The target is a DUF2726 domain-containing protein from Alphaproteobacteria, and the chain studied may be a single domain of it.

Target sequence: MNKSETRVFAALERAVSEESPRWRVMAQVSLGEILASPNEEAYRAINSKRVDFLLIDEAGMPLHAIEYQGAGHHQGSAAARDAVKREALRRAEIGYIEVMPGDTPSELKGLITKLVAKQKNGSILPA

Its site is made mostly of loops. One stretch runs from helical Gly32, Glu33 and Ile34 through a loop, Leu35 to Asn39, to Glu40 and Tyr43 in another helix. A second loop, Asp57 to Pro62, follows the strand bearing Ile56.

The binder is a nanobody with this starting sequence: QVQLQESGGGLVQPGGSLRLSCAASGTIYRIPLMGWYRQAPGKERELVASILASGKQFYAESVEGRFTISRDNVKNTLYLQMNSLKPEDTAMYYCRDFSQRSWGQGTQVTVSS

The predicted pose of the binder on its target:
Amino acid sequence: MNKSETRVFAALERAVSEESPRWRVMAQVSLGEILASPNEEAYRAINSKRVDFLLIDEAGMPLHAIEYQGAGHHQGSAAARDAVKREALRRAEIGYIEVMPGDTPSELKGLITKLVAKQKNGSILPA
Amino acid sequence: QVQLQESGGGLVQPGGSLRLSCAASGTIYRIPLMGWYRQAPGKERELVASILASGKQFYAESVEGRFTISRDNVKNTLYLQMNSLKPEDTAMYYCRDFSQRSWGQGTQVTVSS
């Protein structure tokens, strides 16, 4: 992780600990670790793709992928060009969220609050 | 399209040990997240432990230090080593592939003198 991504990761970890302590944040997660594959070829294709951060629940269940849109995305982001990755996450019912270099810790905390509220409304508790 | 079959339950005295197994079969190469849930009579199912294909483990507080989850990615088999068993561990234990909604039949664990 670069310095900006490290700051975002720390802010996300702090926000999650405050807003939903049963959730965790993982960094640099391969899609092969979170999506089922019917065969080895399919697995290898998705395992070459990554998300910058992943919110998981207490069981390790993926909830939301978070992509950091750094300066290298000025000709369209890599995530915006990878429709296959975005569609795979959508089909698995995993959220796909983009954050920007200018997003503050307070804005990231607000994002987490919103996601926690959305999760409660969209799930059958206790599920 | 994945079928799960639990085994290894039984009757054991407090302080004893059991090892649960769960065989997954069907059209699947890699199951990302597998785990064990348990349900005592009159209670809701609760998470016991889970494990990613990478080997990263998650445990409920009530079993941490006593239970060890593991998996064989080649056989798609999930294990739960249960040590220092207590009467409150008595429950039906269910294996779960987190990519599916269905459950197996379960295997009964009874801890009683």

Numbering is sequential along each chain and follows no antibody scheme. All structures here are models, and effects on binding are predicted from them rather than measured.

At the outset, the binder's CDR1 lies along the first stretch, where its Tyr29 and Arg30 form backbone hydrogen bonds with target Ser37. Binder Ser50 and Phe58 in CDR2 and Phe98 in CDR3 meet the second loop. Each round mutates the best design so far, called the reference.

In predicted binding, the first round, L52F with Q100R, is an improvement over the starting design. In CDR2, Leu52 only grazes target Met26, Glu33 and Gly60, whereas phenylalanine rests on Gly60, whose lack of a side chain can let a flat ring approach closely. In CDR3, Arg100 brushes target Ala36 and Ser37, where glutamine had no lasting partner. Binder Arg30 also gains a hydrogen bond to the backbone of target Gly32. Either mutation could be responsible, and both enter the reference.

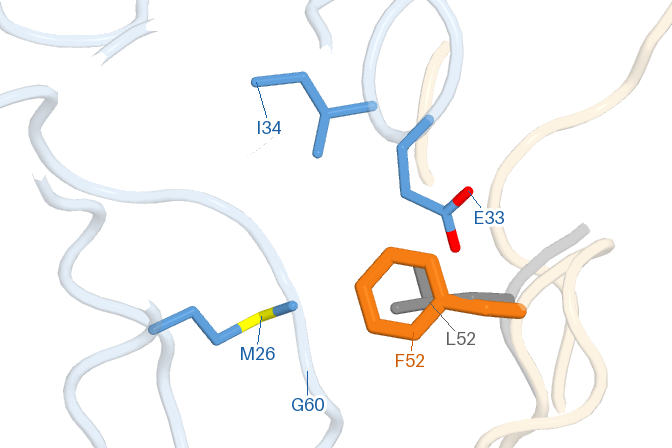
L52F, with the old side chain in gray, the new one in orange, and target Met26, Glu33, Ile34 and Gly60 in blue. Only one of the repeated predictions is pictured each time, with dashes for its possible hydrogen bonds; the text follows the consensus of the predictions, so the two can differ.

The binder next receives R30L and S99V, and the predicted outcome is a steep decline. Leucine keeps Arg30's contact with target Tyr43 but cannot reproduce its hydrogen bond to the Gly32 backbone or its salt bridge with Glu33. Binder position 99, in CDR3, stays marginal as serine or valine. The lost polar contacts are thus the likelier cause, and the reference stands.

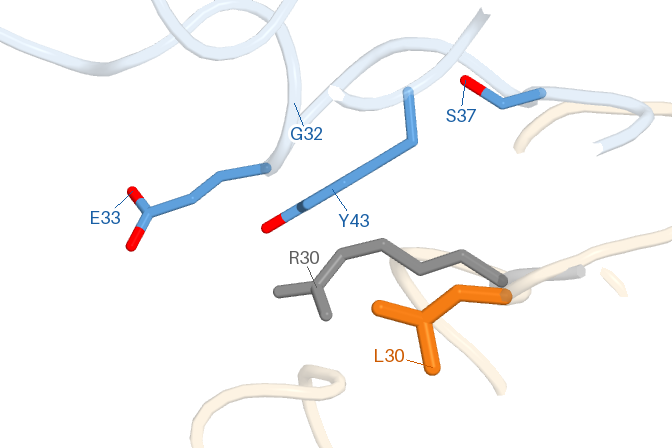
R30L beside target Gly32, Glu33, Ser37 and Tyr43.

Together, L33D and F58D are expected to make the nanobody bind far worse. In the reference, Leu33 lies against target Gly60, and Phe58 covers target Ile56, Ala59 and Gly60. The variant cannot be placed reliably, so its contacts are unknown, but burying two carboxylates against this largely nonpolar patch would plausibly be costly.

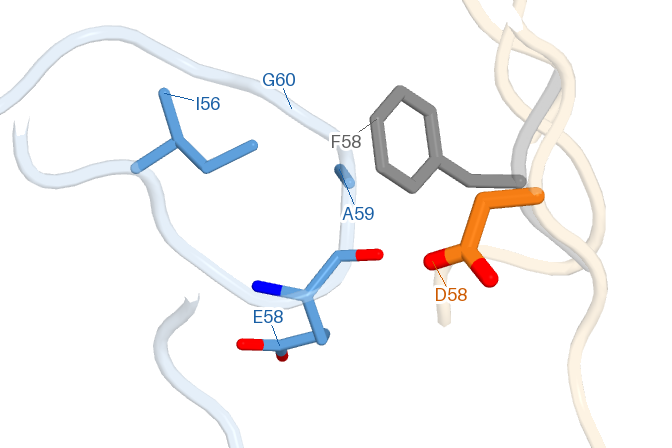
F58D laid onto the earlier pose, with target Ile56, Glu58, Ala59 and Gly60.

For modelled binding, F58N alone is a long step backward. Asparagine merely skims target Arg24 and Ala59, giving up the ring's packing across Ile56, Ala59 and Gly60, and binder Arg30 loses its bond to target Gly32. Since asparagine is neutral, the loss of a broad hydrophobic face seems damaging enough without any added charge.

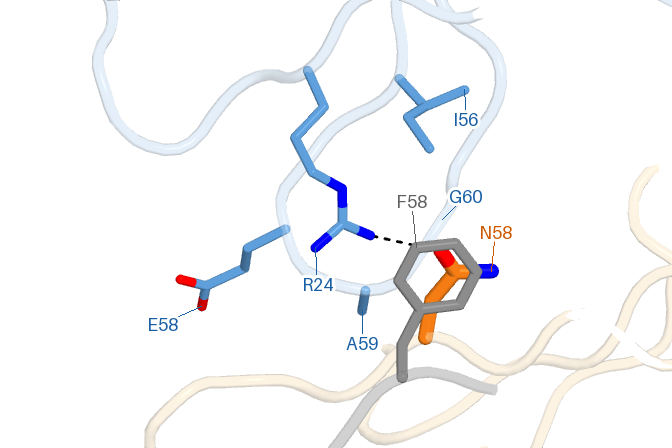
F58N near target Arg24, Ile56, Glu58, Ala59 and Gly60.

The next round brings Y29H and S50Y, and computed binding falls sharply. Binder Tyr29 had spread over target Ser37 through Glu40 and Tyr43, while the small Ser50 hydrogen-bonded to the backbone of target Ala59. No dependable pose emerges for the variant. A smaller ring at 29 or crowding at 50 could each contribute.

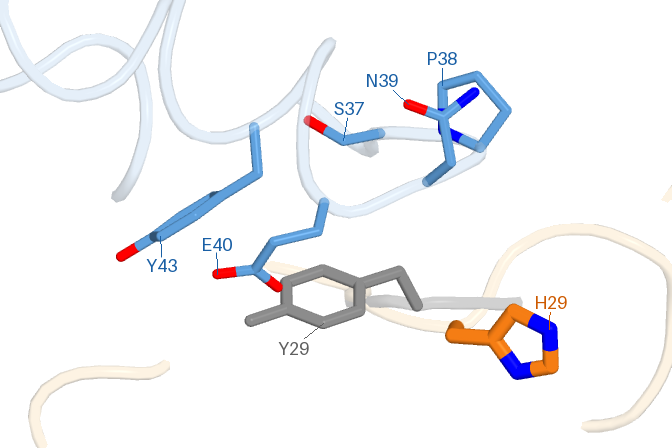
Y29H with target Ser37, Pro38, Asn39, Glu40 and Tyr43.

S50P with F52Y is predicted to make binding much weaker. Proline has no hydroxyl to continue Ser50's bond to target Ala59 and may distort the binder's strand, while tyrosine adds a polar tip to the ring that sat on target Gly60. Without a trustworthy model of the complex, these possibilities cannot be separated.

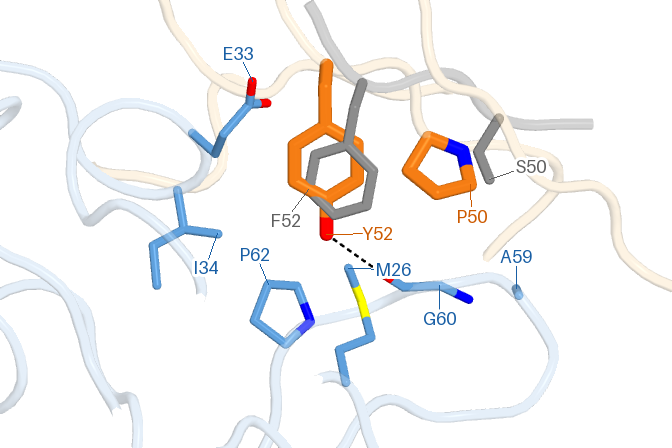
F52Y and S50P among target Met26, Glu33, Ile34, Ala59, Gly60 and Pro62.

In terms of predicted binding, Y29Q is a large step backward from the reference. The variant has no well-defined pose, and this time a single mutation is responsible. Glutamine can form hydrogen bonds, but it presumably cannot replace the rigid surface that tyrosine lays against target Ser37 through Glu40 and Tyr43.

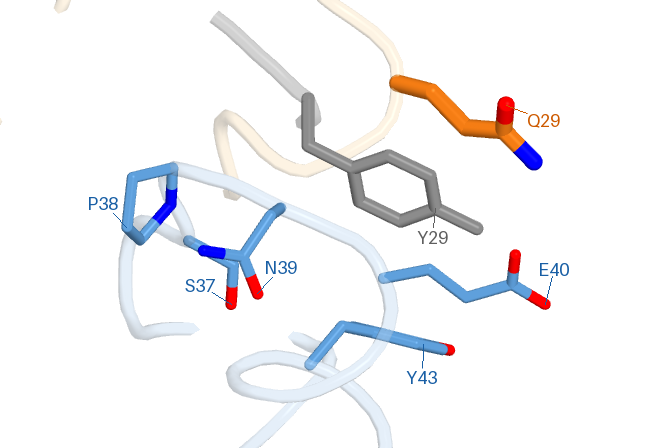
Y29Q laid onto the earlier pose, beside target Ser37 through Glu40 and Tyr43.

CDR1 then takes I28V and Y29T, and the computed outcome is a decline. Thr29 hydrogen-bonds to the backbone of target Ser37 and touches Pro38, but no longer covers Asn39, Glu40 or Tyr43. Val28 loses isoleucine's faint contact with target Pro38. Threonine's bond may explain why this variant suffers less than the glutamine one.

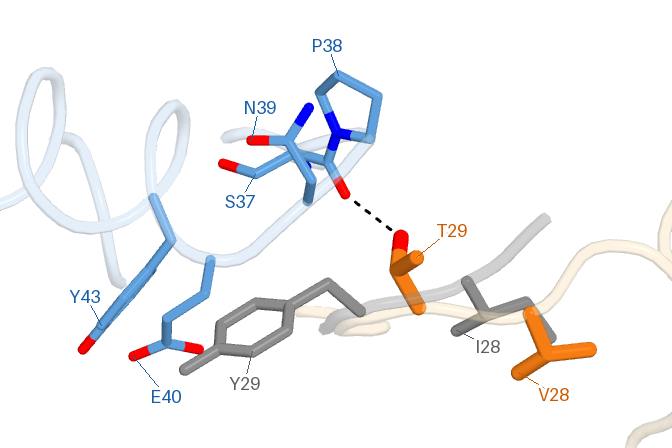
Y29T and I28V with target Ser37 through Glu40 and Tyr43.

F98L is predicted to make the nanobody bind better. Leucine actually makes lighter contact with target Ala59 and Met61 than phenylalanine did, so local packing does not explain the gain. Nearby, however, binder Arg100 settles on target Ala36 and hydrogen-bonds to the Ser37 backbone, suggesting that the smaller residue lets CDR3 sit more favorably. Leu98 joins the reference.

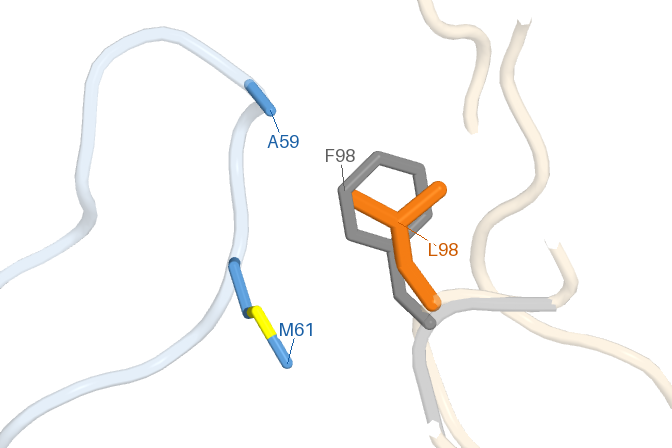
F98L next to target Ala59 and Met61.

In modelled binding, Y29H with S50H is neither a gain nor a loss. His29 lies against target Pro38, Asn39 and Glu40, hydrogen-bonding to both the backbone and side chain of Glu40. His50 exchanges serine's bond to target Ala59 for bonds to Arg24 and the Gly60 backbone. Among other rearrangements, binder Arg30 gains a salt bridge with target Glu40 but loses its bonds to Gly32 and Ser37. The exchanges appear to cancel, and the reference is retained.

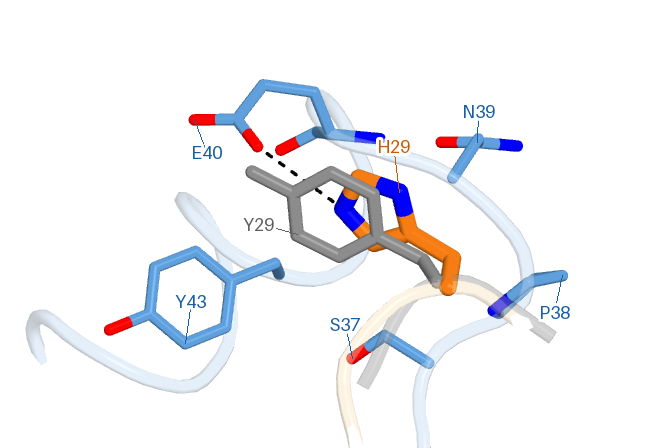
Y29H against target Ser37, Pro38, Asn39, Glu40 and Tyr43.

The mutations L33A and F52M follow, and predicted binding drops steeply. Alanine removes most of the side chain that met target Gly60 and Met61, and flexible methionine replaces the ring on Gly60. Thinning two contacts with the same loop may be too much, though the variant's placement is too uncertain to tell.

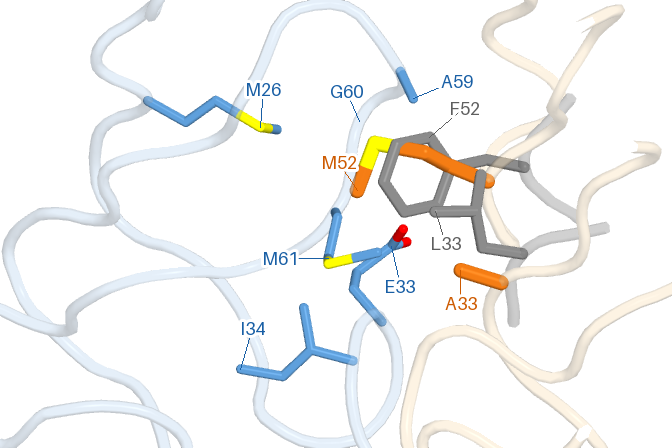
F52M and L33A with target Met26, Glu33, Ile34, Ala59, Gly60 and Met61.

With I28L, the nanobody is expected to bind about as well as before. Either isomer only brushes target Ser37 and Pro38, as suits a peripheral position. Binder Tyr29 loses its packing on those two residues and Arg30 its backbone bond to target Ser37, at no evident cost. The mutation is not carried forward.

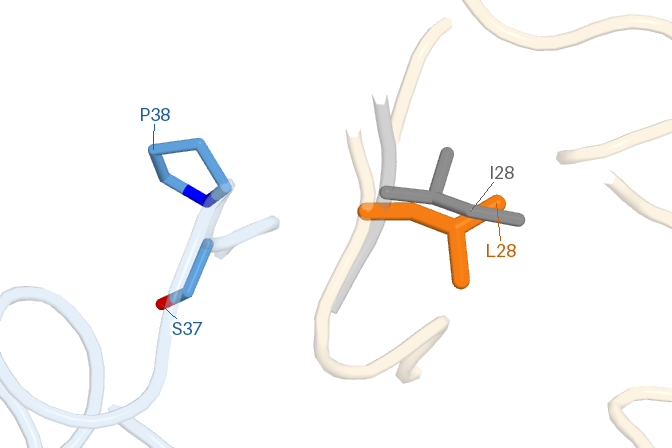
I28L beside target Ser37 and Pro38.

For computed binding, F58S is a major step backward. Serine leaves the patch of target Ile56, Ala59 and Gly60 and just reaches Glu58. Binder Arg101 gains bonds to the backbones of target Pro62 and Glu93, while binder Arg100 loses its bond to target Ser37. The new contacts apparently cannot make up for the missing ring.

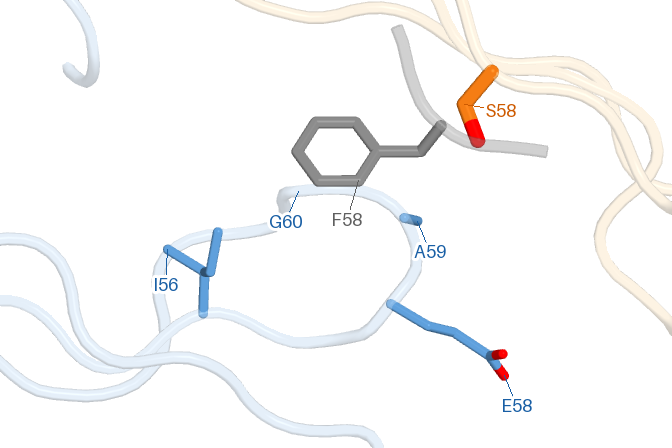
F58S with target Ile56, Glu58, Ala59 and Gly60.

Two neighbors change in the next round, P32G and L33A, and the predicted outcome is an improvement. Pro32 had packed against target Ile34, Leu35 and Ala36, a stretch that glycine touches only lightly. The pose shifts, and binder residue 33 leaves target Gly60 and Met61 to rest on Ile34 and form backbone-to-backbone hydrogen bonds with Glu33 and Ile34. Binder Thr27, Leu47 and Phe52 gain packing on target Pro38, Met61 and Met26, respectively, although Tyr29 loses some packing and Arg30 its bond to target Gly32.

A smaller, more flexible segment probably lets the two main chains pair. L33A fared badly alongside F52M, so its value may depend on its partners. Both mutations pass into the reference.

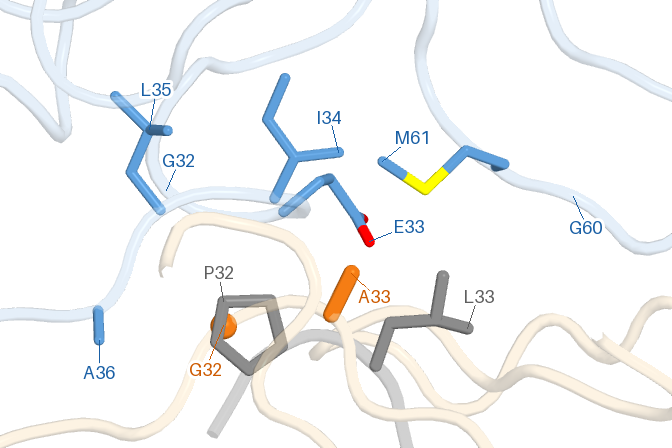
P32G and L33A with target Gly32 through Ala36, Gly60 and Met61.

T27G with F58Q is modelled to make binding far worse. Glycine removes the side chain resting on target Pro38, and glutamine replaces a ring that now spans target Met26 as well as Ile56, Ala59 and Gly60. No reliable pose results. This agrees with the other polar replacements at binder position 58, although T27G may share the blame.

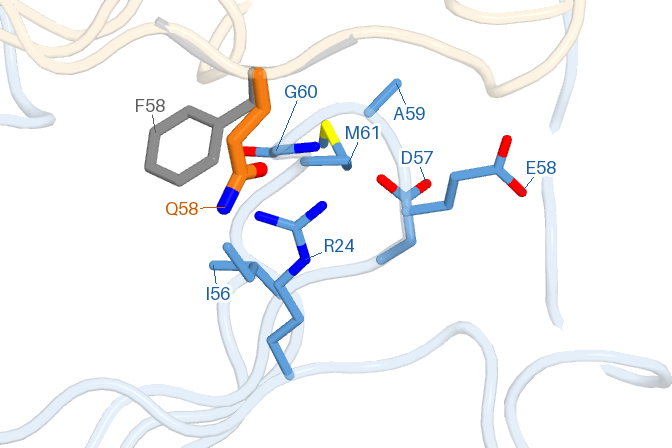
F58Q laid onto the earlier pose, with target Arg24 and Ile56 through Met61.

In predicted binding, A33Y is a step backward. Tyrosine keeps contact with target Ile34, reaches Gly60 and Pro62, and hydrogen-bonds to the Gly60 backbone. Yet alanine's main-chain bonds to target Glu33 and Ile34 disappear, as does a salt bridge between binder Glu61 and target Arg22. Close backbone pairing seems worth more here than added side-chain contact.

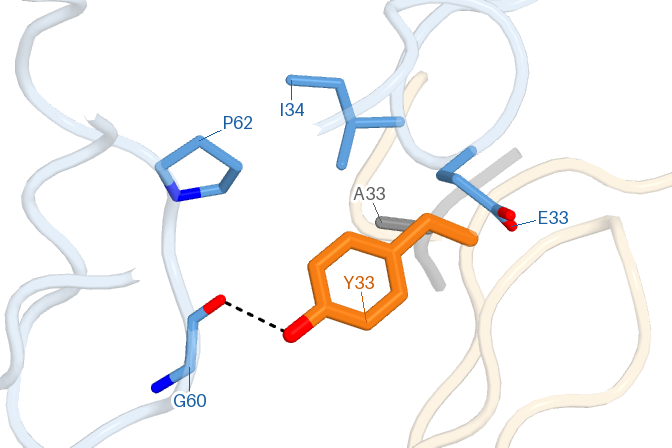
A33Y among target Glu33, Ile34, Gly60 and Pro62.

Another round introduces Y59V and R96G, and the computed result is a severe decline. Binder Tyr59 only grazes target Glu58 and Ala59, and binder Arg96 scarcely meets target Met61, yet the variant finds no convincing pose. Such slight contacts do not explain the loss; one or both residues may support the nanobody's own structure.

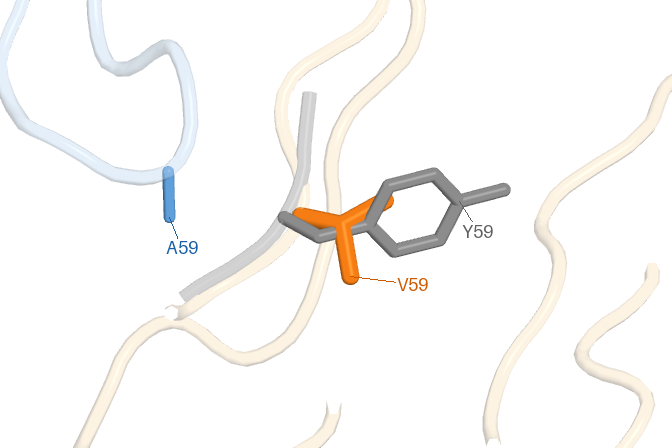
Y59V laid onto the earlier pose, near target Ala59.

I31V and S54M together are predicted to make the nanobody bind much worse. Ser54 hydrogen-bonds to target Glu33 through both its backbone and its hydroxyl, whereas methionine simply leans on that residue. Val31 makes firmer contact with target Ala36 than isoleucine did, but the pose shifts, breaking binder Ala33's backbone bond with target Glu33 and binder Glu61's salt bridge. Depriving Glu33 of polar partners is a likely cause, though neither mutation is tested alone.

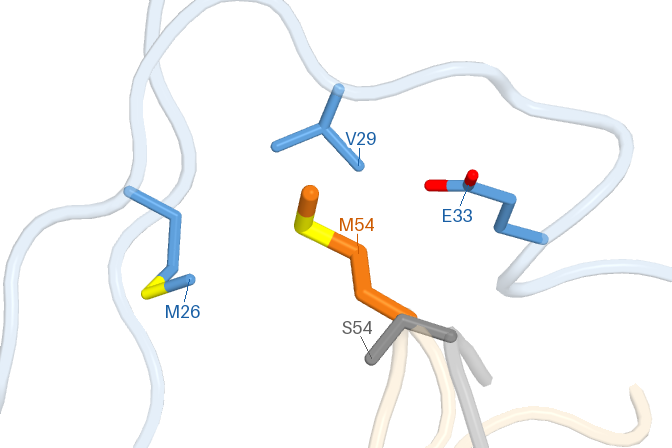
S54M with target Met26, Val29 and Glu33, the old binder laid onto the new pose.

In terms of expected binding, R30P with G32A falls far behind the reference. Arg30 had paired its backbone with target Ser37 and rested on Tyr43; proline lacks both the amide hydrogen and the reach. Alanine at binder position 32 may restrict the chain where it runs along target Gly32 to Ala36. The variant cannot be positioned with confidence, so both explanations are tentative.

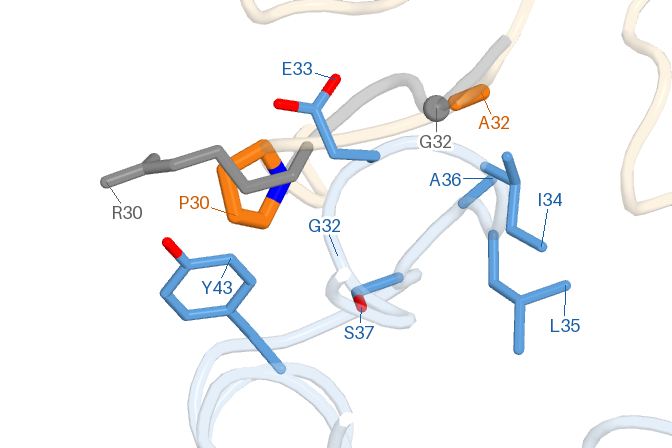
G32A and R30P laid onto the earlier pose, with target Gly32 through Ser37 and Tyr43.

The best design overall carries P32G, L33A, L52F, F98L and Q100R. It is predicted to bind far better than the starting nanobody, and its interface is modelled with confidence.

Final sequence: QVQLQESGGGLVQPGGSLRLSCAASGTIYRIGAMGWYRQAPGKERELVASIFASGKQFYAESVEGRFTISRDNVKNTLYLQMNSLKPEDTAMYYCRDLSRRSWGQGTQVTVSS

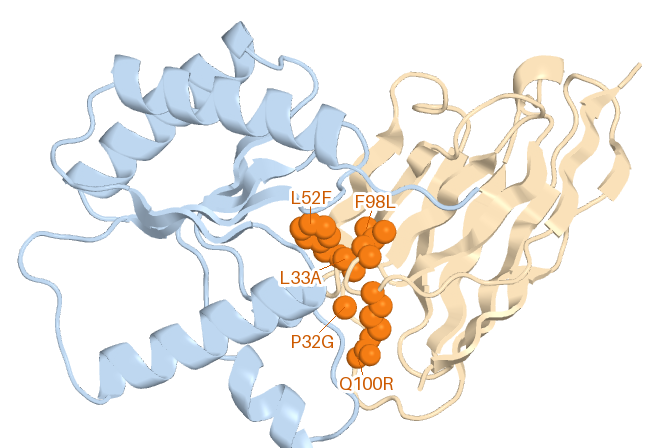
The final complex, with the target in pale blue, the binder in pale orange and the side chains that differ from the start as orange spheres.

Against this target, the predictions favor a CDR1 that pairs with exposed backbone. Binder Tyr29 and Arg30 bond to target Ser37, and a small Gly32 and Ala33 pair in the binder brings its main chain to target Glu33 and Ile34. Position 29 does best with a ring: tyrosine, or histidine in the one setting that includes His50. Arginine remains the preferred residue at 30.

In CDR2, the models favor phenylalanine at 58 over target Met26, Ile56, Ala59 and Gly60, and another at 52 among target Met26, Ile34, Leu54 and Pro62. Beside them, serines at 50 and 54 supply hydrogen bonds to the target's Ala59 backbone and to Glu33. In CDR3, leucine is preferred to phenylalanine at 98, next to target Met61.

The clearest things to avoid are polar replacements at binder position 58, glutamine at 29 and tyrosine at 33. On the weaker evidence of paired mutations, the predictions also discourage proline at 30 or 50, hydrophobic replacements for Arg30 or Ser54, and stripping away Tyr59 and Arg96, however little they appear to touch the target.